Mutating a minibinder against G/U mismatch-specific DNA glycosylase

Our starting design is a 67-residue minibinder with three helices and an acidic tail. It sits against a helix near the C-terminus of its target, G/U mismatch-specific DNA glycosylase, and the neighboring loops and strands. All structures and binding outcomes here are computed predictions, not measurements.

Target: MNDRLDDLLADHLHVLFCGINPGKGSAALGLHFANRSNRFWRTVHLAGFTPHEIRPQDGATLLHYGCGLTTLVARPTASAGELARHEFQDAAAAFEHKIRRHAPRFVAFLGKPGYSALSGQREVAWGLQAQPLGGASVWVLPNPSGRNLAFSLDQLVQAYRLLHNAVAQSRPAPLIS

Starting design: MVSSSGFSKRALRPYRKLQELMEKNSPEELAKNEKLRKRFQKLMAAFLAALGDDDNDDDSADQSADQ

Here is the predicted structure of the unmutated complex.
């Protein structure tokens, strides 16, 4: 029985998106954001990260566009609220090492609670954060879950598009020669 | 339904200022400079609030726990 959600990870990604932890359905399937109500795949497409909306079963394609996916805590749950505070603390060193080793340019946390727990900051601002993590620039973006009623699809898309623009503004010179 | 015509003035102004900040400053400069970073974060909050003006700017739960 599969009860894990493997990272979509490669060296030198433009953006590594980081959820809190796997949902049980996603972990059972081994597919990121497999719940049809989750808006991640549509949001990153509309924000400009991918040229089309990737289906969850084709999630590895995200790597071809220089983006990846991970979670802060590996343990799947029905709700992130089931996670104990120490699980975030216990995951922090390994997570930072993973970021340092793979050296993404940006790490984007999908919602405030994961970054709040990791950083120890009680109040977390949307967008760019002060401290790099493992050398990566850190952003905090709204959680793309369809159960997140505080953010419409347009709000999600616009928030993620701001990150896309920041990534594009910081691109190195063209590598083609 | 997402509006195809663009933002209200309340959303457009912080959006344009965010774009200016990102055009003039690298991500590293924005992060390291407390004044610029706090300006960016304040504009980001104002932008998102303006987009949700009708119904959606009250995410006190941060979406992680509720199900």
């Amino acid at each position: 029985m599969n009860d894990r959600l493997d990272d979509l990870l490669a060296d030198h990604l433009h953006v590594l998106f980081c959820g809190i932890n796997p949902g049980k359905g996603s972990a059972a399937l081994g597919l990121h954001f497999a719940n049809r109500s989750n808006r991640f795949w549509r949001t990153v497409h509309l924000a400009g990260f991918t040229p089309h909306e990737i289906r969850p079963q084709d999630g590895a394609t995200l790597l071809h566009y220089g983006c990846g996916l991970t979670t802060l805590v590996a343990r799947p749950t029905a709700s992130a609220g089931e996670l104990a505070r120490h699980e975030f603390q216990d995951a922090a060193a390994a997570f930072e090492h993973k970021i340092r080793r793979h050296a993404p340019r940006f790490v984007a946390f999908l919602g405030k609670p994961g970054y709040s727990a990791l950083s120890g900051q009680r109040e977390v601002a949307w967008g760019l954060q002060a401290q790099p993590l493992g050398g990566a620039s850190v952003w905090v973006l709204p959680n793309p879950s369809g159960r997140n009623l505080a953010f419409s699809l347009d709000q999600l898309v616009q928030a993620y598009r701001l990150l896309h623009n920041a990534v594009a503004q910081s691109r190195p010179a063209p590598l083609i020669s | 339904m997402v509006s195809s015509s663009g933002f209200s003035k309340r959303a457009l102004r912080p959006y344009r200022k965010l774009q200016e900040l990102m055009e003039k400053n690298s991500p590293e400069e924005l992060a390291k400079n407390e004044k610029l970073r706090k300006r960016f974060q304040k504009l980001m909050a104002a932008f998102l609030a303006a987009l949700g003006d009708d119904d959606n700017d009250d995410d006190s739960a941060d979406q992680s726990a509720d199900q």

Binder helix 1 lies along target Leu162 and Ala166, and helix 2 meets target Phe106 and Leu128. Helix 3 runs across the target loop from Ala125 to Ala130 and on to target Gln155, while the tail reaches target Asn143. Every mutation is made in the binder, starting from the best design so far, the incumbent.

1. Binder Phe40, in helix 3, rests against target Leu128 and Trp139. Does Phe40Ile make a better or a worse binder? Result: a far worse one, by prediction. The variant has no reliable placement on the target. Isoleucine is still hydrophobic, so the size and flat face of the ring probably matter here.

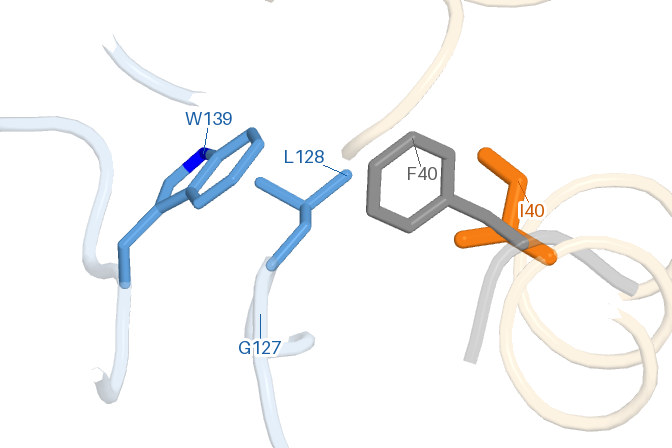
Phe40Ile, overlaid on the earlier pose, with the old side chain gray, the new one orange, and target Gly127, Leu128 and Trp139 blue. The close-ups each come from a single predicted structure, whose polar contacts are dashed; the description keeps to bonds found in a majority of the models.

2. In the binder's tail, Asp59 grazes target Ala150 and Asp62 has no lasting partner. How would you describe the impact of Asp59Leu with Asp62Phe? Result: strongly negative, as modelled. Neither new side chain settles on the target, and the contacts do not explain so large a loss.

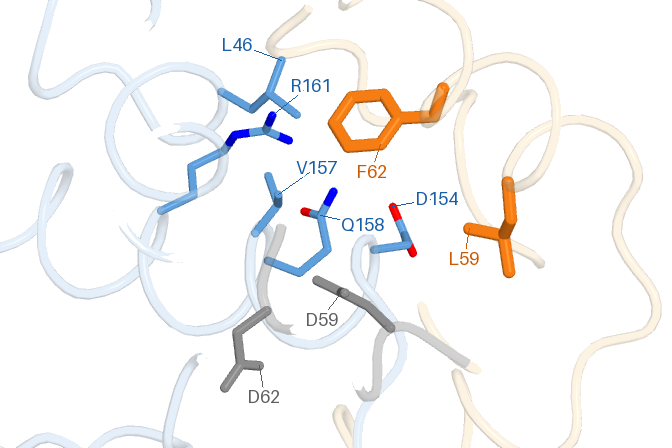
Asp59Leu and Asp62Phe, with the old binder overlaid on the new pose, and target Leu46, Asp154, Val157, Gln158 and Arg161.

3. Binder Phe40 covers target Leu128 and Trp139, while its neighbor Gln41 touches target Ala125 and hydrogen-bonds to the backbone of target Leu128. Does binding get worse or better with Phe40Asp and Gln41Tyr? Result: far worse, the prediction says. No dependable bound arrangement emerges. Burying a charge against hydrophobic residues and replacing a hydrogen-bonding amide could each be costly, and we cannot separate them.

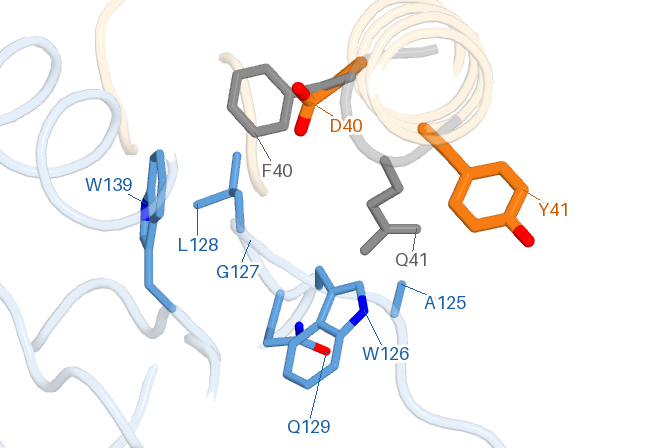
Phe40Asp and Gln41Tyr, overlaid on the earlier pose, with target Ala125 through Gln129 and Trp139.

4. Binder Gln19, in helix 1, only brushes target Asn165. How does the Gln19Asn variant bind compared with the incumbent? Result: it is predicted to bind more tightly, and becomes the incumbent. Asn19 now hydrogen-bonds to target Asn165. Shortening the side chain by one carbon apparently puts the same amide at a more suitable distance.

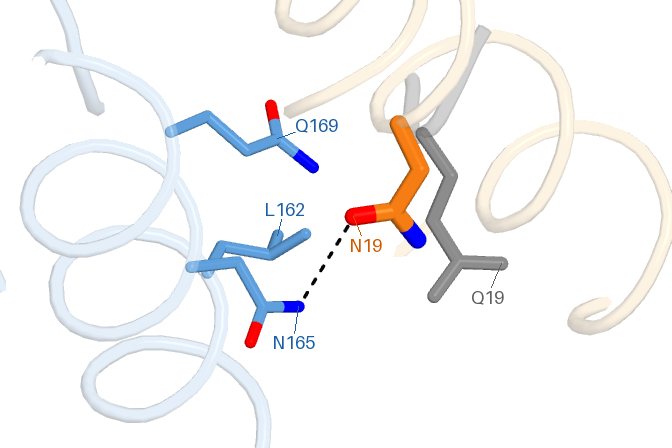
Gln19Asn with target Leu162, Asn165 and Gln169.

5. In binder helix 3, Phe47 lies against target Gln158 and Leu162, and Leu51 against target Gln155 and Gln158. Do Phe47Met and Leu51Gly make a better or a worse binder? Result: a better one, as computed, and both are carried forward with Asn19. Met47 keeps the ring's partners and adds target Ala159, while Gly51 hardly reaches target Gln155. Binder Leu48 gains packing with target Pro142 and Gln155, and binder Met22 with target Leu162. Less bulk may let the helices settle closer, though neither mutation can take the credit alone.

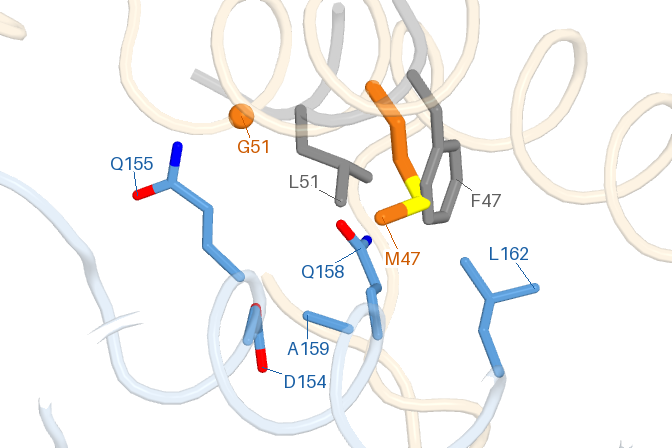
Phe47Met and Leu51Gly with target Gln155, Gln158, Ala159 and Leu162.

6. Binder Tyr15, in helix 1, leans on target Leu162, and Asp55 in the tail has no regular contact. What impact do Tyr15Phe and Asp55Gln have? Result: a negligible one on predicted binding, so neither is kept. Phe15 touches target Arg161 and Leu162, and Gln55 stays free. The ring seems to do the packing with or without its hydroxyl.

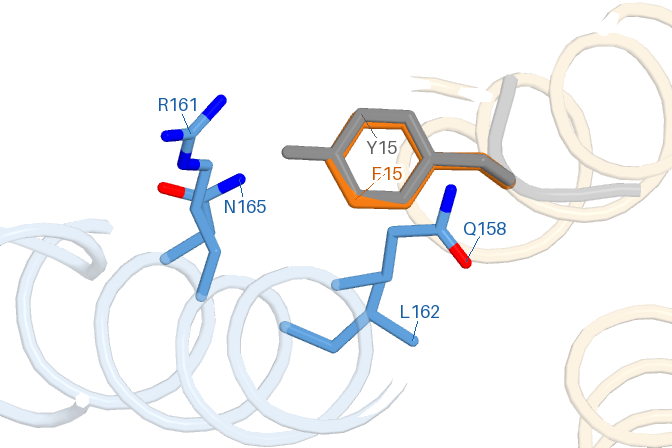
Tyr15Phe with target Gln158, Arg161, Leu162 and Asn165.

7. Binder Phe7, in the opening loop, touches target Gln158 and Arg161. Binder Leu48 nestles among target Trp126, Pro142, Phe151 and Gln155, its backbone hydrogen-bonded to that glutamine. Is binding worse or better with Phe7Trp and Leu48Phe? Result: most likely neither, by prediction, and the incumbent stays. Both positions keep their partners, Trp7 adding target Asp154 and Phe48 adding target Ala159. Contacts lost by binder Met44, Met47 and Gln63 may offset these gains.

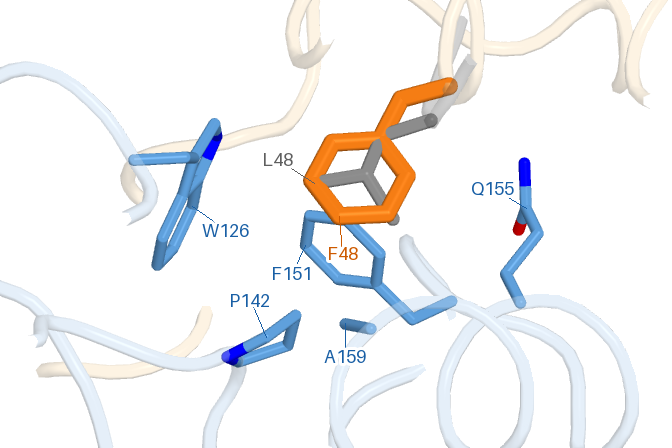
Leu48Phe with target Trp126, Pro142, Phe151, Gln155 and Ala159.

8. Binder Leu18, in helix 1, meets target Leu162, and Gly52 in helix 3 skims target Gln155. How does a variant with Leu18Met and Gly52Leu compare with the incumbent? Result: it is expected to bind more weakly. Met18 still meets target Leu162, but Leu52 finds no stable partner. Some contacts appear elsewhere, while the losses include binder Asn19's hydrogen bond to target Asn165 and binder Met22's packing against target Trp139. Helix 1 may have shifted, through either mutation.

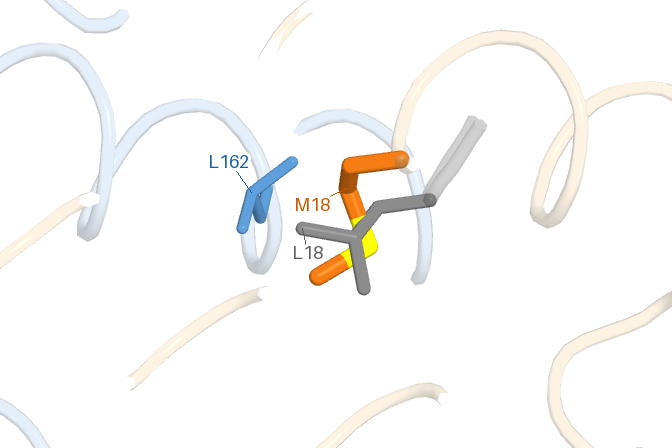
Leu18Met with target Leu162.

9. Asp58, in the binder's tail, just reaches target Asn148. Would you judge Asp58Ile a better or a worse binder? Result: neither; predicted binding stays comparable, and the mutation is dropped. Ile58 only grazes target Asn148 and Leu149, probably burying too little surface to matter.

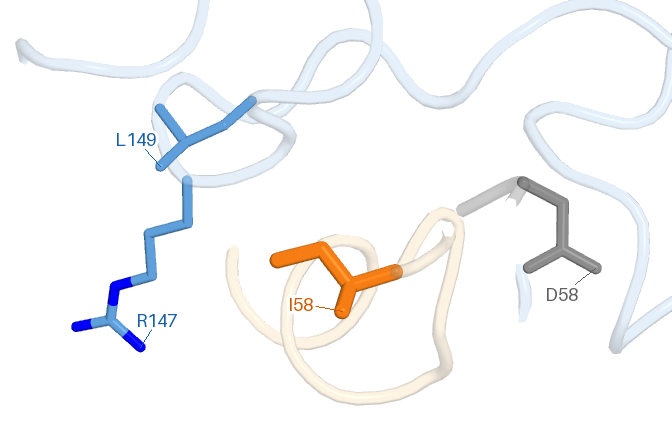
Asp58Ile, with the old binder overlaid on the new pose, and target Arg147 and Leu149.

10. Binder Asn25, in the loop between helices 1 and 2, makes no persistent contact with the target. How would you describe the impact of Asn25Tyr? Result: negligible, as modelled, so Asn25 stays. Tyr25 also finds no partner, and binder Gln63 loses its hydrogen bond to target Asn143. A ring presumably offers little where there is nothing to lie against.

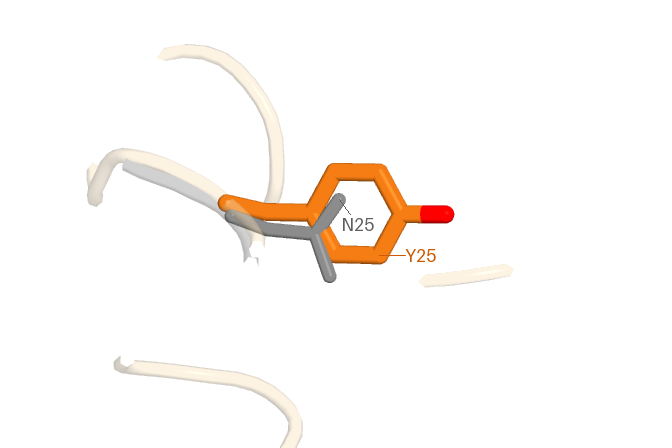
Asn25Tyr, with no target residue near enough to be drawn.

11. Binder Pro27, in helix 2, sits against target Phe106 and Ser170. Does binding get worse or better with Pro27Ile? Result: neither, the computation suggests, and proline remains. Ile27 keeps target Phe106 and trades target Ser170 for Ala166. The backbone of binder Met22 gains a hydrogen bond to target Gln169, but binder Leu30 leaves target Leu128 and binder Gln63 leaves target Asn143. This looks like an even exchange.

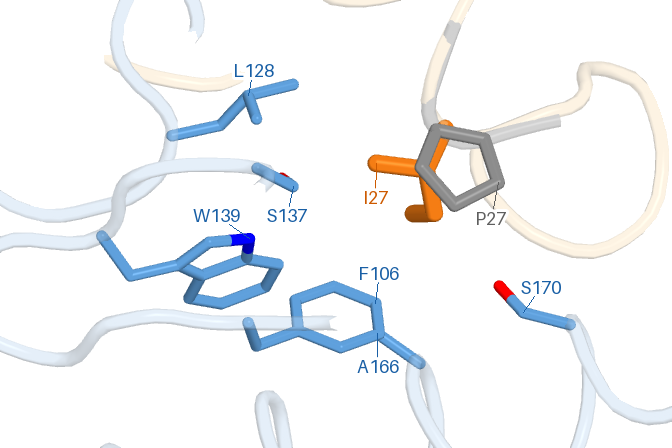
Pro27Ile with target Phe106, Leu128, Trp139, Ala166 and Ser170.

12. Return to binder Tyr15, resting on target Leu162. How does Tyr15Phe alone bind compared with the incumbent? Result: it is predicted to bind about as well, and is not adopted. Phe15 again touches target Arg161 and Leu162. With the mutation isolated, we can infer more safely that the hydroxyl contributes little.

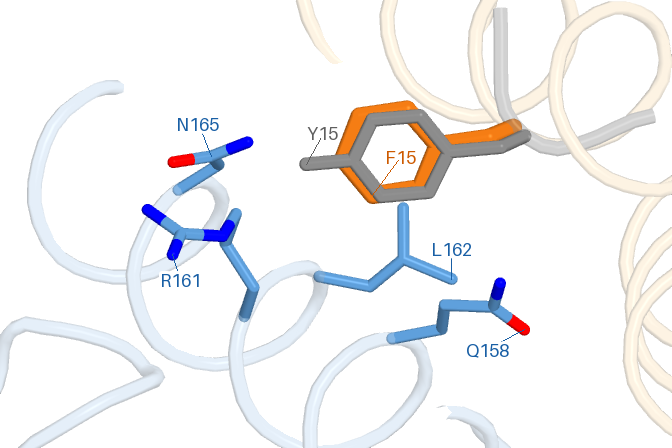
Tyr15Phe beside target Gln158, Arg161, Leu162 and Asn165.

13. Binder Leu48, in helix 3, occupies the pocket formed by target Trp126, Pro142, Phe151 and Gln155. Does Leu48Gln give a better or a worse binder? Result: a much worse one, by prediction. Gln48 retains only its packing with target Phe151 and its backbone hydrogen bond to target Gln155. Despite some new contacts elsewhere, binder Gln41 loses its bond to the backbone of target Leu128, and binder Met44 leaves target Gly127. A polar amide probably suits this largely hydrophobic pocket poorly, whereas leucine and phenylalanine both fit.

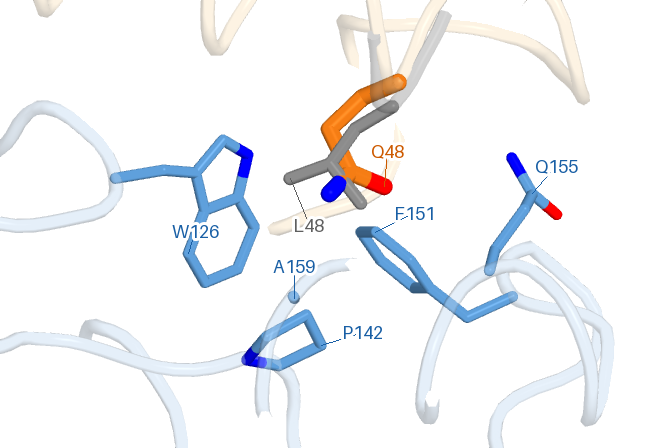
Leu48Gln with target Trp126, Pro142, Phe151, Gln155 and Ala159.

14. In binder helix 1, Tyr15 touches target Leu162, and the backbone of Glu23 hydrogen-bonds to target Gln169. What is the impact of Tyr15Phe with Glu23Arg? Result: negligible in the prediction, leaving the incumbent in place. Phe15 adds target Arg161 as before, Arg23 keeps the backbone bond, and binder Gln63 loses its hydrogen bond to target Asn143. The charge reversal is probably tolerated because position 23 engages through its main chain.

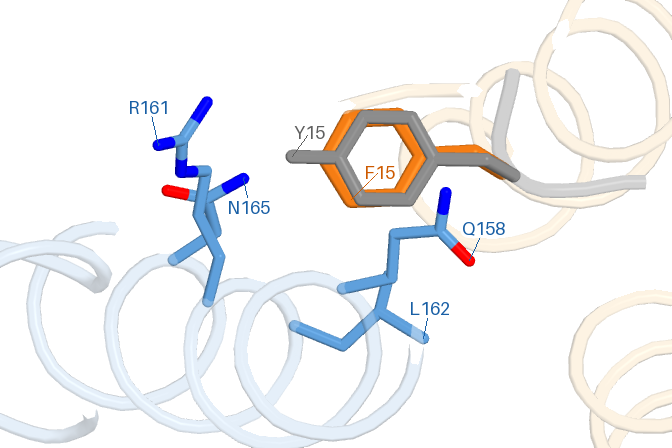
Tyr15Phe shown with target Gln158, Arg161, Leu162 and Asn165.

15. Binder Leu18 contacts target Leu162, and binder Leu48 fills the pocket by target Trp126 and Phe151. Is binding worse or better with Leu18Lys and Leu48Met? Result: far worse, as computed. The variant cannot be placed with any certainty. A charge beside target Leu162 is a plausible cause, but methionine may also fit the pocket badly, and neither mutation is tested alone.

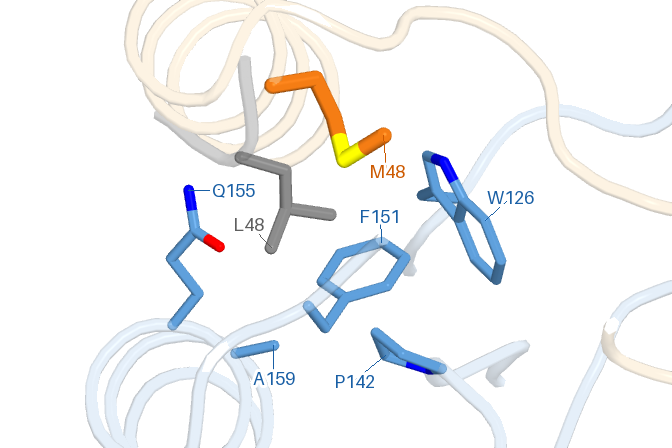
Leu48Met with target Trp126, Pro142, Phe151, Gln155 and Ala159.

16. Binder Met22, in helix 1, lies against target Trp139, Leu162 and Ala166, while Asp58 in the tail brushes target Asn148. How does a variant with Met22Leu and Asp58Arg compare? Result: it is expected to bind much as the incumbent does, and is set aside. Leu22 keeps the same partners and Arg58 holds none. Binder Phe7 and Tyr15 gain packing, while binder Gln63 loses its hydrogen bond. Leucine seems an adequate hydrophobic substitute here.

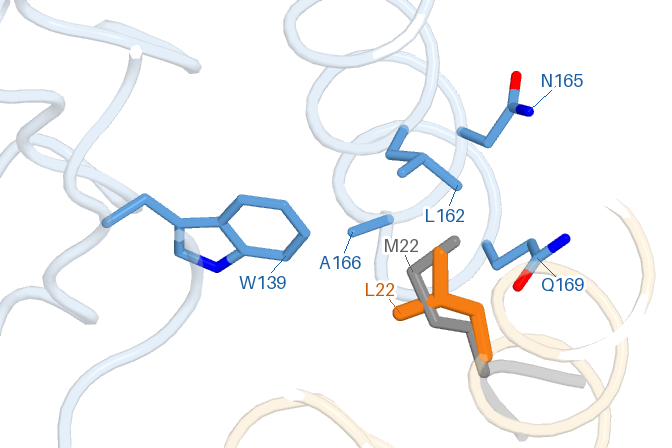
Met22Leu with target Trp139, Leu162, Asn165, Ala166 and Gln169.

17. Consider binder Leu18 again, against target Leu162. Does Leu18Ala make a better or a worse binder? Result: neither; modelled binding stays comparable, and leucine is retained. Ala18 still reaches target Leu162, and binder Met44 gains contact with target Trp139. Bulk therefore appears dispensable at position 18.

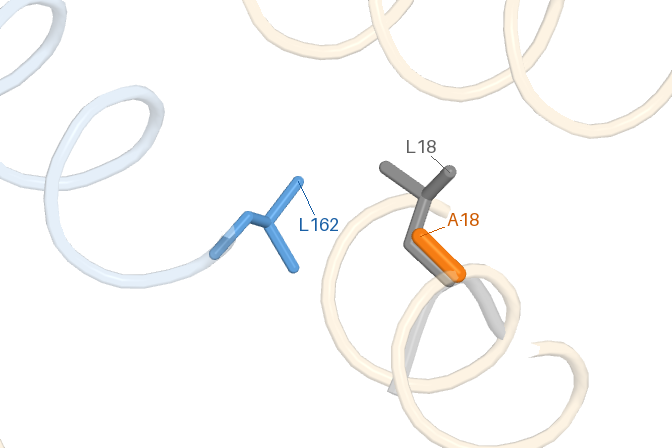
Leu18Ala with target Leu162.

The best design overall is the incumbent from step 5, carrying Gln19Asn, Phe47Met and Leu51Gly. It is predicted to bind better than the starting design, with a confidently modelled interface.

Final design: MVSSSGFSKRALRPYRKLNELMEKNSPEELAKNEKLRKRFQKLMAAMLAAGGDDDNDDDSADQSADQ

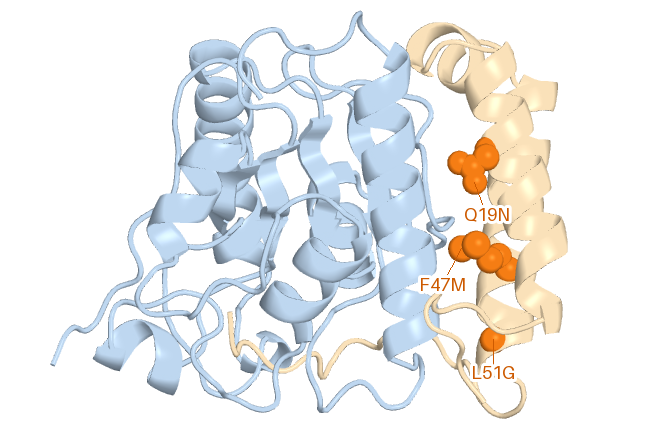
The whole final complex, with the target pale blue, the binder pale orange, and side chains that differ from the start as orange spheres.

So what does this target want from a binder? The predictions favor hydrophobic anchors on helix 3: phenylalanine at position 40 against target Leu128 and Trp139, and leucine at 48 among target Trp126, Pro142 and Phe151, where phenylalanine is also tolerated alongside Phe7Trp. Between them, binder Gln41 bonds to the target backbone and binder Met44 covers target Trp126 and Leu162. Along the target helix, the predictions favor a short amide at binder position 19 to meet target Asn165, and flexible Met47 paired with tiny Gly51.

There is latitude elsewhere in the binder: tyrosine or phenylalanine at 15, leucine or alanine at 18, methionine or leucine at 22, and proline or isoleucine at 27. Added hydrophobicity at 25 or 58 brings no predicted benefit. The predictions argue most directly against trading the ring at 40 for isoleucine or putting a polar amide at 48. They also disfavor pairs whose members cannot be blamed separately: Phe40Asp with Gln41Tyr, Leu18Lys with Leu48Met, Asp59Leu with Asp62Phe and, less severely, Leu18Met with Gly52Leu.